Target, from a PH domain-containing protein of an unclassified Helicobacter: MEEDSIKVSSWIDNMKVALLEKDSKKAFLLTQDLPAFKEGTNIEDLNIVLDLIKEAINLLEDERALTKSNLDKIKQAKKFFK

Starting binder, a nanobody of 122 residues: EVQLQASGGGLVQAGGSLRLSCAASGSPFTPLDMAWYRQSPGKERELVAKSRGSRTTYADSVKGRFTISNDAAKNTVDLQMNSLKPEDTAVYYCNAIVLGLYRGLIGEDDVWGQGTQVTVSS

A model of the two together, with the target as the first chain:
Amino acid sequence: MEEDSIKVSSWIDNMKVALLEKDSKKAFLLTQDLPAFKEGTNIEDLNIVLDLIKEAINLLEDERALTKSNLDKIKQAKKFFK
Amino acid sequence: EVQLQASGGGLVQAGGSLRLSCAASGSPFTPLDMAWYRQSPGKERELVAKSRGSRTTYADSVKGRFTISNDAAKNTVDLQMNSLKPEDTAVYYCNAIVLGLYRGLIGEDDVWGQGTQVTVSS
């Protein structure tokens, strides 16, 4: 629990730095190396991670670096079950 | 889990204005796209306006008359409809494409709100 929270926090910090520097390559690579999320993970952290992924997608789109293939790799799961 | 609540429909005379509002709620999620669609009797549902990041898209029939705006802090999207015409009469639907996390996986979902009737009288 505490160890997983540290890994999530580290990922968040790394992505924030990548986005601040507009390092789209690093931002994309971070979306491919997500930390493990357990059911007990802080909901606030999950929302922060999702918002950072959205910002990474926006950065890639702004640099015209986002392809359909890269977007599909960022989106790993199918729709949530009904 | 994610729900959309639309409001602001009603009856208005031609040339008038209406503002539709749509709020997304639920957790955890982030909206990628938020959009308004409409459906007139006997016609297929059509995109009216879409907001994605800083980019907006409008149907040709509403350009210059309708404005979509989005408030990421509130997870809301509004549609300001000016210079309304009888042809704008339709049920308007709020739509969002959202990303969420389920058990460590990023998932995409397509969420629809309840329709709100807009009626423009001549």

The site is largely helical. The binder's CDR1 loop lies along target Leu46, Asn47, Leu50, Asp51 and Lys54, and CDR2 reaches target Glu61. CDR3 meets a hydrophobic patch formed by target Leu34, Phe37 and Ile53, as well as the stretch from target Lys75 to Phe80.

Numbering runs sequentially along each chain, without an antibody scheme, and every swap is in the binder. All structures and effects on binding here are computed, and none is measured.

Should I expect Pro31Tyr/Gly100Tyr/Leu101Thr/Tyr102Trp to boost binding? No, a decline is predicted, and the starting design stays the running best. In CDR3, Leu101 packs against target Phe37 and Leu46, and Tyr102 against target Phe80. Threonine offers less hydrophobic surface, while the other three swaps add bulk. The variant cannot be placed reliably, so its contacts are unknown and no single swap can be blamed.

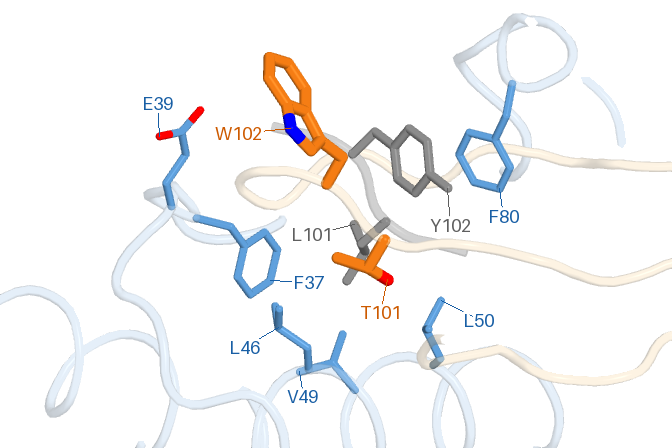
Leu101Thr/Tyr102Trp overlaid on the earlier pose near target Phe37, Leu46 and Phe80, with old side chains gray, new ones orange and target residues blue. Here and below, any dashes link polar atoms that lie close in one sampled model; the description keeps to bonds found in a majority of the models.

Is Ser27Ala/Arg52Leu/Gly53Arg/Asp109Arg something I'd regret ordering? Probably, since predicted binding gets worse. Ser27 in CDR1 hydrogen-bonds to target Asn47, and Arg52 in CDR2 forms a salt bridge with target Glu61. Alanine has no hydroxyl and leucine no charge. The two added arginines evidently do not compensate, though the modelled complex is too uncertain to show why.

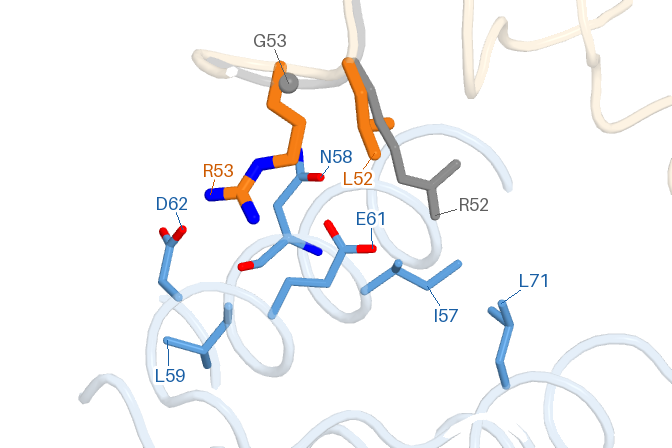
Gly53Arg/Arg52Leu on the earlier pose, near target Asn58, Glu61 and Asp62.

Does Leu32Glu/Tyr102Phe/Gly104Lys/Ile106Met reduce affinity for the target? Yes, computed affinity falls, and no dependable pose emerges. Leu32 in CDR1 rests against target Lys54, while Ile106 in CDR3 packs on target Leu34 and Ile53. Glutamate could in principle pair with the lysine, but it sacrifices hydrophobic surface. Lys104 also brings a charge to a position that grazes target Phe37.

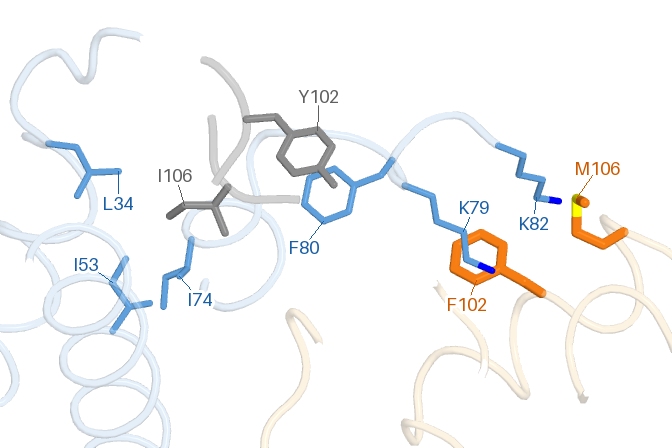
Ile106Met/Tyr102Phe on the earlier pose, near target Leu34, Ile53 and Phe80.

Is the Leu99Gly/Gly104Ser/Gly107Glu/Asp110Tyr version a better binder than the running best? No, it is predicted to be poorer. All four swaps lie in CDR3. Glycine removes the side chain with which Leu99 leans on target Lys75, and replacing the two existing glycines may restrict how the loop bends. Without a trustworthy structure, both explanations remain guesses.

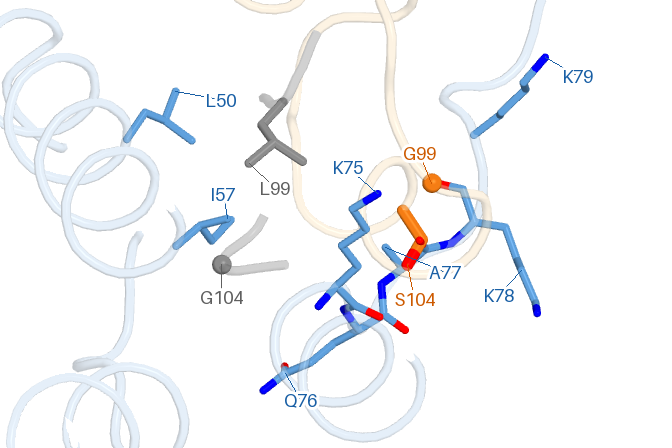
Leu99Gly/Gly104Ser on the earlier pose, near target Lys75, Gln76 and Ala77.

Would Pro28His/Pro31Leu/Gly104Leu/Gly107Leu damage binding? It would, by the prediction. Pro28 packs on target Leu46, and the backbone of Pro31 hydrogen-bonds to target Lys54. The two CDR3 glycines only brush target Phe37 and Ala77. Changing two prolines and two glycines together could reshape both loops, and the variant finds no convincing placement.

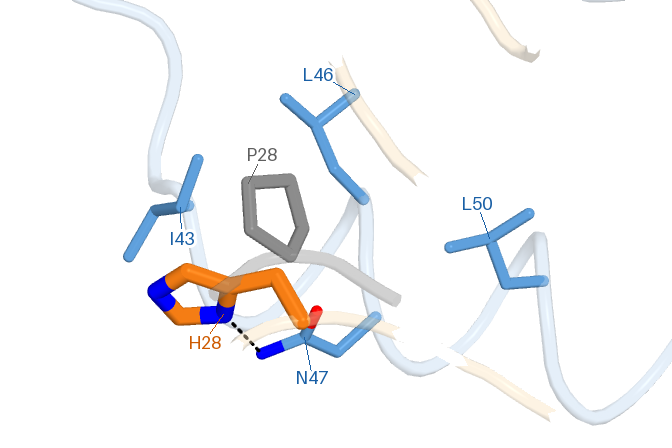
Pro28His beside target Ile43, Leu46, Asn47 and Leu50.

Should I expect a gain from Pro28Ala/Thr30Leu/Tyr102Ala/Gly107Arg? No, expect weaker binding. Thr30 in CDR1 does two jobs, packing on target Leu50 and Lys54 and hydrogen-bonding to target Asp51. Leucine's side chain can only pack. The alanines also trim the rings that meet target Leu46 and Phe80. These losses are inferred, because the new pose is unresolved.

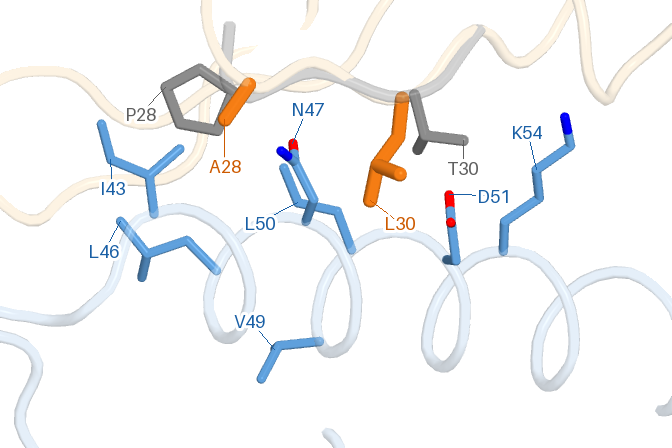
Thr30Leu/Pro28Ala on the earlier pose, near target Leu46, Leu50, Asp51 and Lys54.

Would I regret ordering Pro28Val/Gly100Asn/Ile106Leu/Asp110Gln? No, it improves predicted binding and becomes the running best. Val28 packs on target Ile43 and Asn47 as well as Leu46. Leu106 keeps target Ile53 but loses the packing on Leu34 and a backbone bond to Ala77. Asn100 only skims target Leu50, and Gln110 makes no lasting contact.

Elsewhere, binder Leu32 gains target Ile57 and binder Leu99 gains target Lys54. The backbone bond to target Asn47 passes from binder Phe29 to Ser27, and Thr30 loses its bond to target Asp51. Broader packing may explain the gain, but this step isolates none of the swaps.

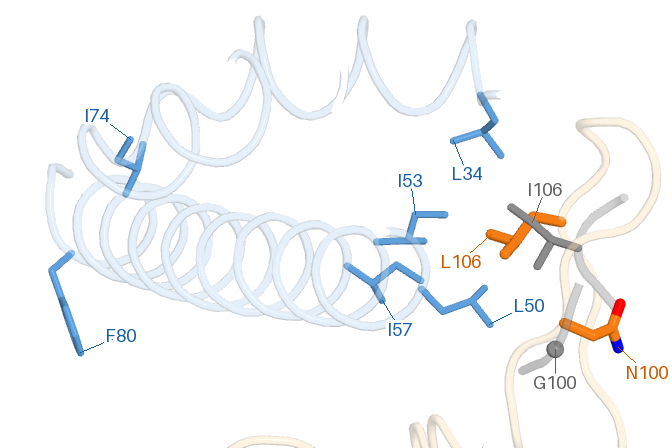
Ile106Leu/Gly100Asn near target Leu34, Leu50 and Ile53.

Does Gly53Asn lower affinity? No, predicted affinity rises sharply, and this becomes the running best. The CDR2 glycine hardly reaches target Asn58. Asparagine packs against that residue, hydrogen-bonds to its backbone and forms another hydrogen bond with target Asp62. This lone swap earns the credit, probably because a short amide that both donates and accepts hydrogen bonds suits this polar stretch of helix.

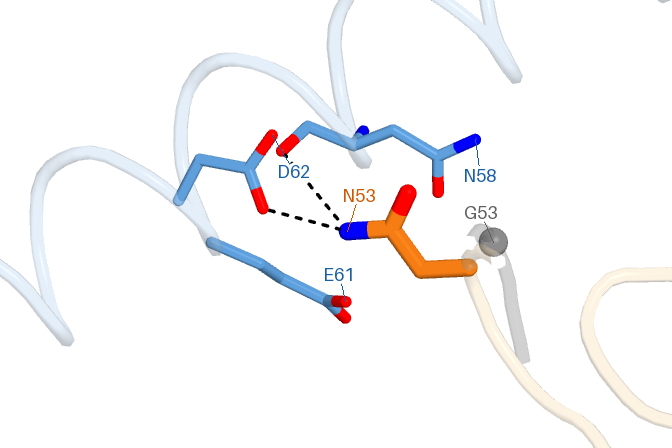
Gly53Asn beside target Asn58, Glu61 and Asp62.

Is Val28Asp/Phe29Leu/Arg52His/Asn53Ser an improvement on the running best? No, it is modelled as a far poorer binder, with no credible pose. Aspartate puts a charge where Val28 packs on target Ile43. In CDR2, histidine is shorter than Arg52 and mostly uncharged, making it a poor partner for target Glu61. Serine may be too short to span target Asn58 and Asp62.

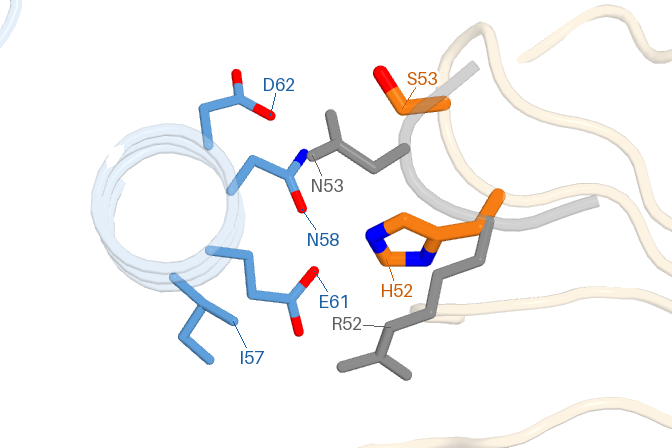
Asn53Ser/Arg52His on the earlier pose, near target Asn58, Glu61 and Asp62.

Does Thr30Ile/Pro31Val/Asn53Gly/Asn100Thr harm binding? It does, and the predicted loss is large. The variant's position on the target is unclear, but restoring glycine at 53 removes the side chain that engages target Asn58 and Asp62. That is a likely contributor, given what adding it achieves. Isoleucine also takes away the hydroxyl of Thr30, next to target Asp51.

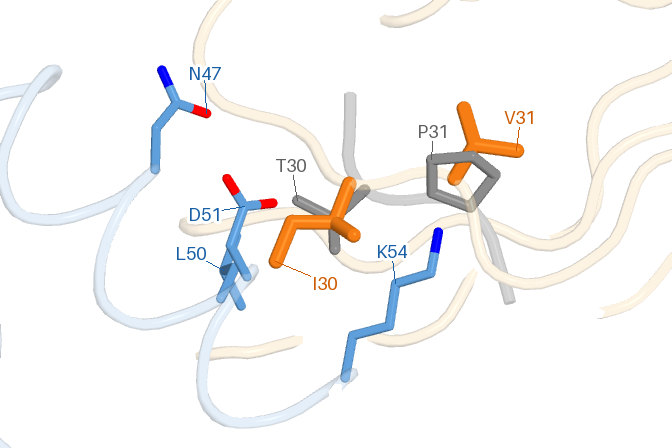
Thr30Ile/Pro31Val on the earlier pose, near target Leu50, Asp51 and Lys54.

Should I expect Ser27Gly/Val28His/Leu32Thr/Arg52Ile to strengthen binding? No, expect a steep decline. Isoleucine cannot reproduce the salt bridge from Arg52 to target Glu61. Threonine has less reach than Leu32, which packs on target Lys54 and Ile57, and histidine brings a polar ring toward target Ile43. Any of these could matter, as the prediction settles on no clear arrangement.

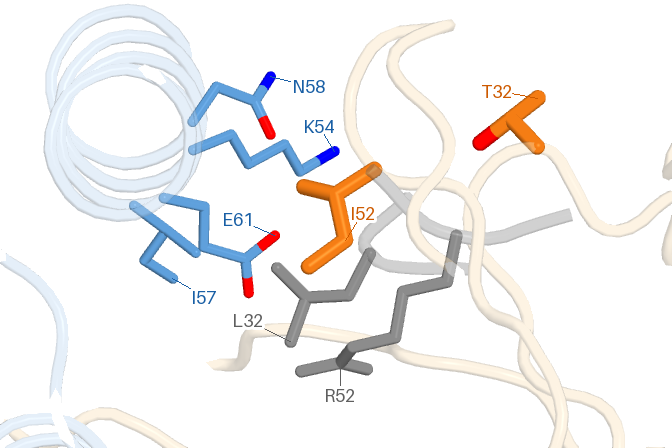
Arg52Ile/Leu32Thr near target Lys54, Ile57 and Glu61.

Is Leu32Glu/Asn53Tyr/Asn100Ile/Gly104Val an order I'd regret? Probably, as computed binding is much worse and the pose is doubtful. Tyrosine replaces the compact amide at 53 with a long ring that is unlikely to make the same bonds to target Asn58 and Asp62. Glutamate puts a charge where Leu32 meets hydrophobic target Ile57.

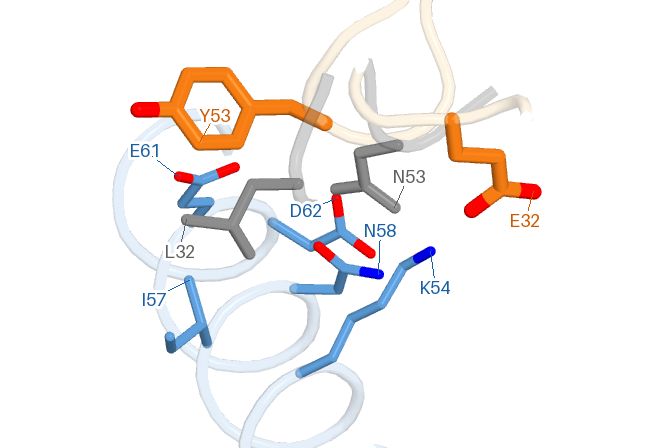
Asn53Tyr/Leu32Glu on the earlier pose, near target Lys54, Ile57, Asn58 and Asp62.

Does Leu106Val reduce affinity? Yes, predicted affinity drops a long way. Valine still packs on target Ile53, and its backbone gains hydrogen bonds to the backbone of target Gln76 and Ala77. However, binder Asn53 loses its bond to the backbone of target Asn58, and binder Leu101 loses target Leu34. The shorter side chain may shift how this particular binder sits, though the contacts hardly explain so large a fall.

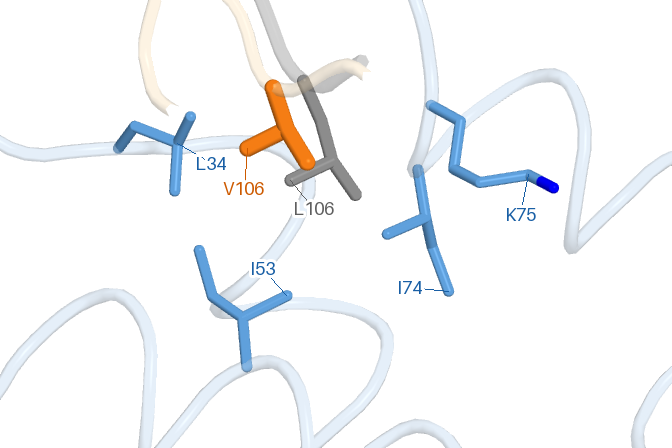
Leu106Val near target Leu34, Ile53 and Ile74, with the old binder laid onto the new pose.

Does the Val28Ile/Pro31Arg/Arg55Trp/Gly104Val version outdo the running best? No, it is predicted to bind far more weakly, and it cannot be positioned with confidence. Arg55 in CDR2 forms a salt bridge with target Asp62, which tryptophan cannot do. Arg31 brings a positive charge near target Lys54. Valine may crowd the spot where Gly104 skirts target Leu34, Pro35 and Ala36.

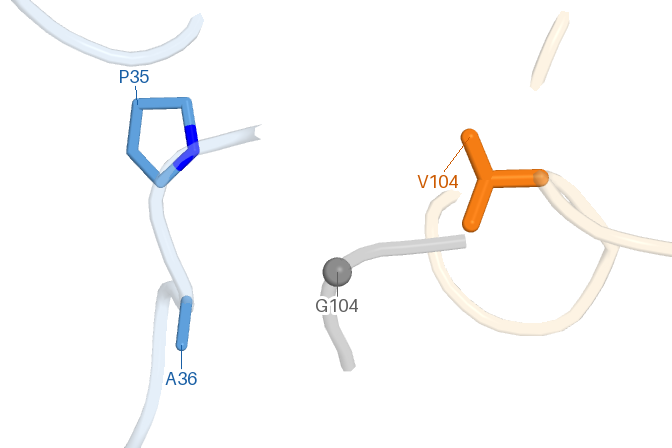
Gly104Val on the earlier pose, beside target Pro35 and Ala36.

Would Val28Met/Thr30Phe/Arg52His/Gly104Ser hurt binding? It would, severely, according to the prediction. Phenylalanine needs much more room than Thr30 occupies against target Leu50 and Lys54, and methionine lengthens the side chain facing target Ile43. Histidine again puts the salt bridge to target Glu61 at risk. No reliable structure is available to separate these effects.

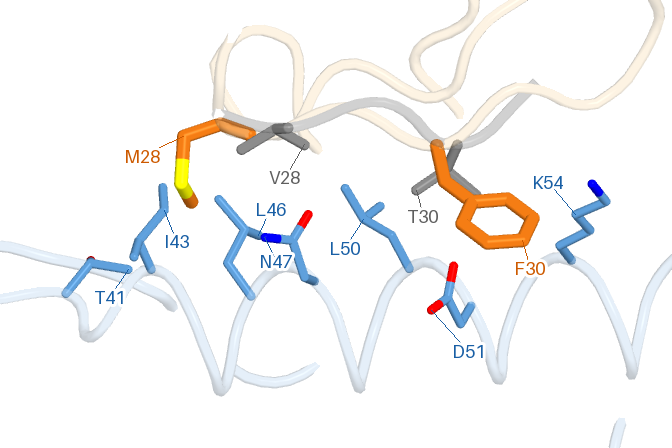
Thr30Phe/Val28Met on the earlier pose, near target Ile43, Leu50 and Lys54.

Should I expect a boost from Pro31Val/Arg52Lys/Ser54Gly/Leu106Ile? No, a decline is predicted. Val31 keeps the backbone bond to target Lys54, Lys52 keeps the salt bridge to target Glu61, and binder position 54 still makes no stable contact. Ile106 packs on target Phe37 and Leu50 in place of Ile53.

Binder Val28 gains target Leu46 and Leu50, and Phe29 regains its backbone bond to target Asn47. Against that, binder Leu32, Leu99 and Leu101 lose target Ile57, Lys54 and Leu34, respectively. This mixed exchange points to no clear cause.

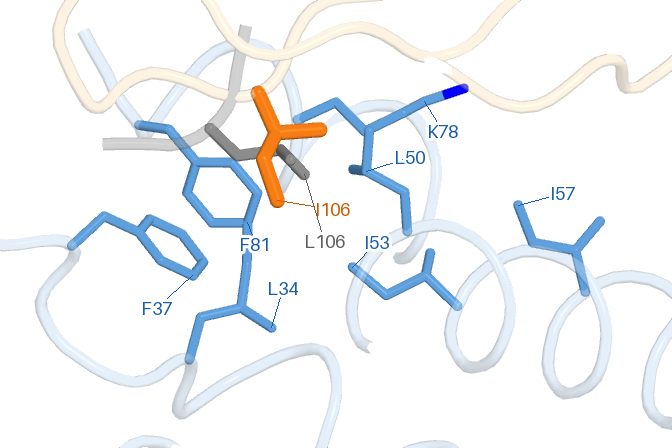
Leu106Ile among target Phe37, Leu50 and Ile53.

Would I regret ordering Thr30His? Probably, because modelled binding worsens. Histidine hydrogen-bonds to target Asn47 and Asp51 and packs on both, along with Leu50. Binder Tyr102 also picks up target Phe80. Yet position 30 no longer packs on target Lys54, Pro31 loses its backbone bond to that lysine, and Leu101 loses target Leu34. The larger ring seems to win local contacts at its neighbours' expense.

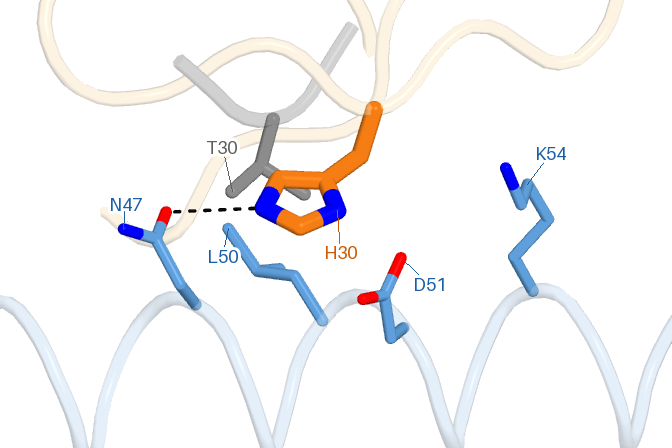
Thr30His beside target Asn47, Leu50, Asp51 and Lys54.

Does Asn53Pro weaken affinity? Yes, predicted affinity falls steeply, and this one swap leaves the binder without a well-defined pose. Proline lacks the amide that bonds to target Asn58 and Asp62. Its ring also constrains the backbone, which could disturb the nearby salt bridges of binder Arg52 and Arg55.

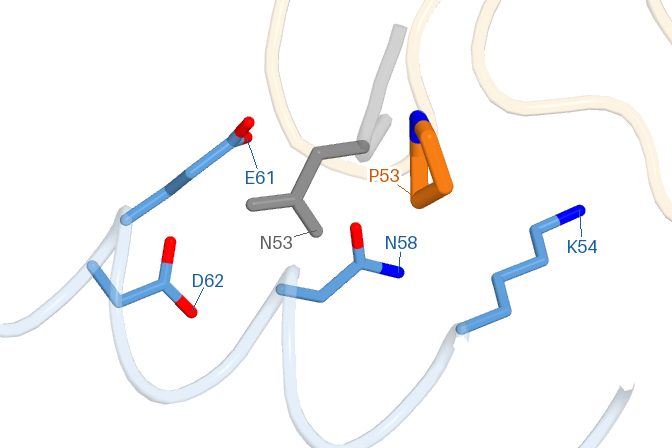
Asn53Pro on the earlier pose, near target Asn58, Glu61 and Asp62.

Is Ser27Arg/Phe29Tyr/Pro31Val/Leu106Val a better binder than the running best? Yes, it is predicted to be better, and it takes over. Arg27 and Val31 retain backbone bonds to target Asn47 and Lys54, and Tyr29 adds one to Asn47. Binder Val28 gains target Leu46, while Thr30 packs on and hydrogen-bonds to target Asp51. Val106 trades packing on target Ile53 for backbone bonds with Gln76 and Ala77.

Binder Leu32, Leu99 and Leu101 again lose target Ile57, Lys54 and Leu34. Since Leu106Val alone is strongly unfavorable in the predictions, the CDR1 swaps presumably offset it or change its effect, though none can be credited individually.

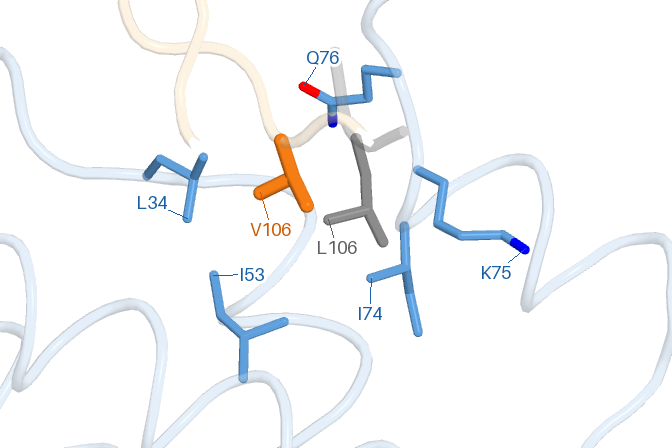
Leu106Val near target Ile53, Lys75 and Gln76, with the old binder laid onto the new pose.

The best design overall carries Ser27Arg/Pro28Val/Phe29Tyr/Pro31Val/Gly53Asn/Gly100Asn/Ile106Val/Asp110Gln relative to the start. It is predicted to bind far better, with moderate confidence in the modelled interface.

Its sequence is: EVQLQASGGGLVQAGGSLRLSCAASGRVYTVLDMAWYRQSPGKERELVAKSRNSRTTYADSVKGRFTISNDAAKNTVDLQMNSLKPEDTAVYYCNAIVLNLYRGLVGEDQVWGQGTQVTVSS

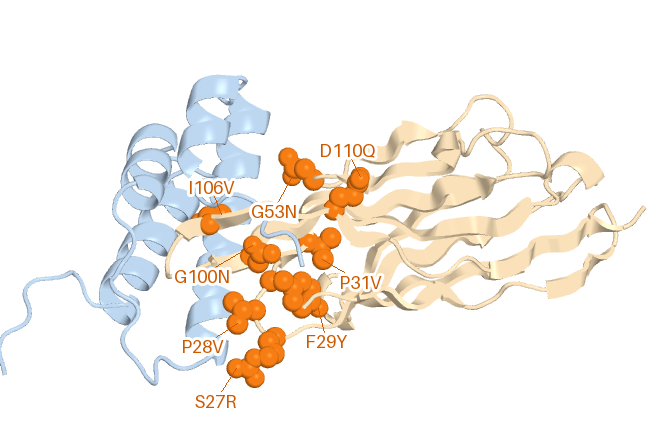
The whole final complex, with the target pale blue, the binder pale orange and side chains that differ from the start as orange spheres.

The predictions favor a polar, positively charged CDR2. The clearest preference is asparagine at binder position 53, which in the final design packs on target Asn58 and hydrogen-bonds to target Glu61 and Asp62. Arg52 and Arg55 flank it with salt bridges to those two acids.

In CDR1, they favor a compact valine at 28 against target Leu46, a small polar threonine at 30 beside target Asp51 and Lys54, and leucine at 32. Binder positions 27, 29 and 31 hydrogen-bond through the backbone, so loop shape probably matters there. In CDR3, the favored design sets Leu101 against target Phe37, Leu46 and Leu50, and Tyr102 against target Phe80. Binder Leu99, Leu105, Val106 and Glu108 hold target Lys75 to Ala77 through packing, backbone bonds and a salt bridge.

The predictions argue against proline or glycine at binder position 53, histidine at 30, and valine at 106 without accompanying CDR1 changes. Removing the CDR2 charges, making Leu32 polar or replacing Gly104 also looks unfavorable, although those swaps appear only in groups.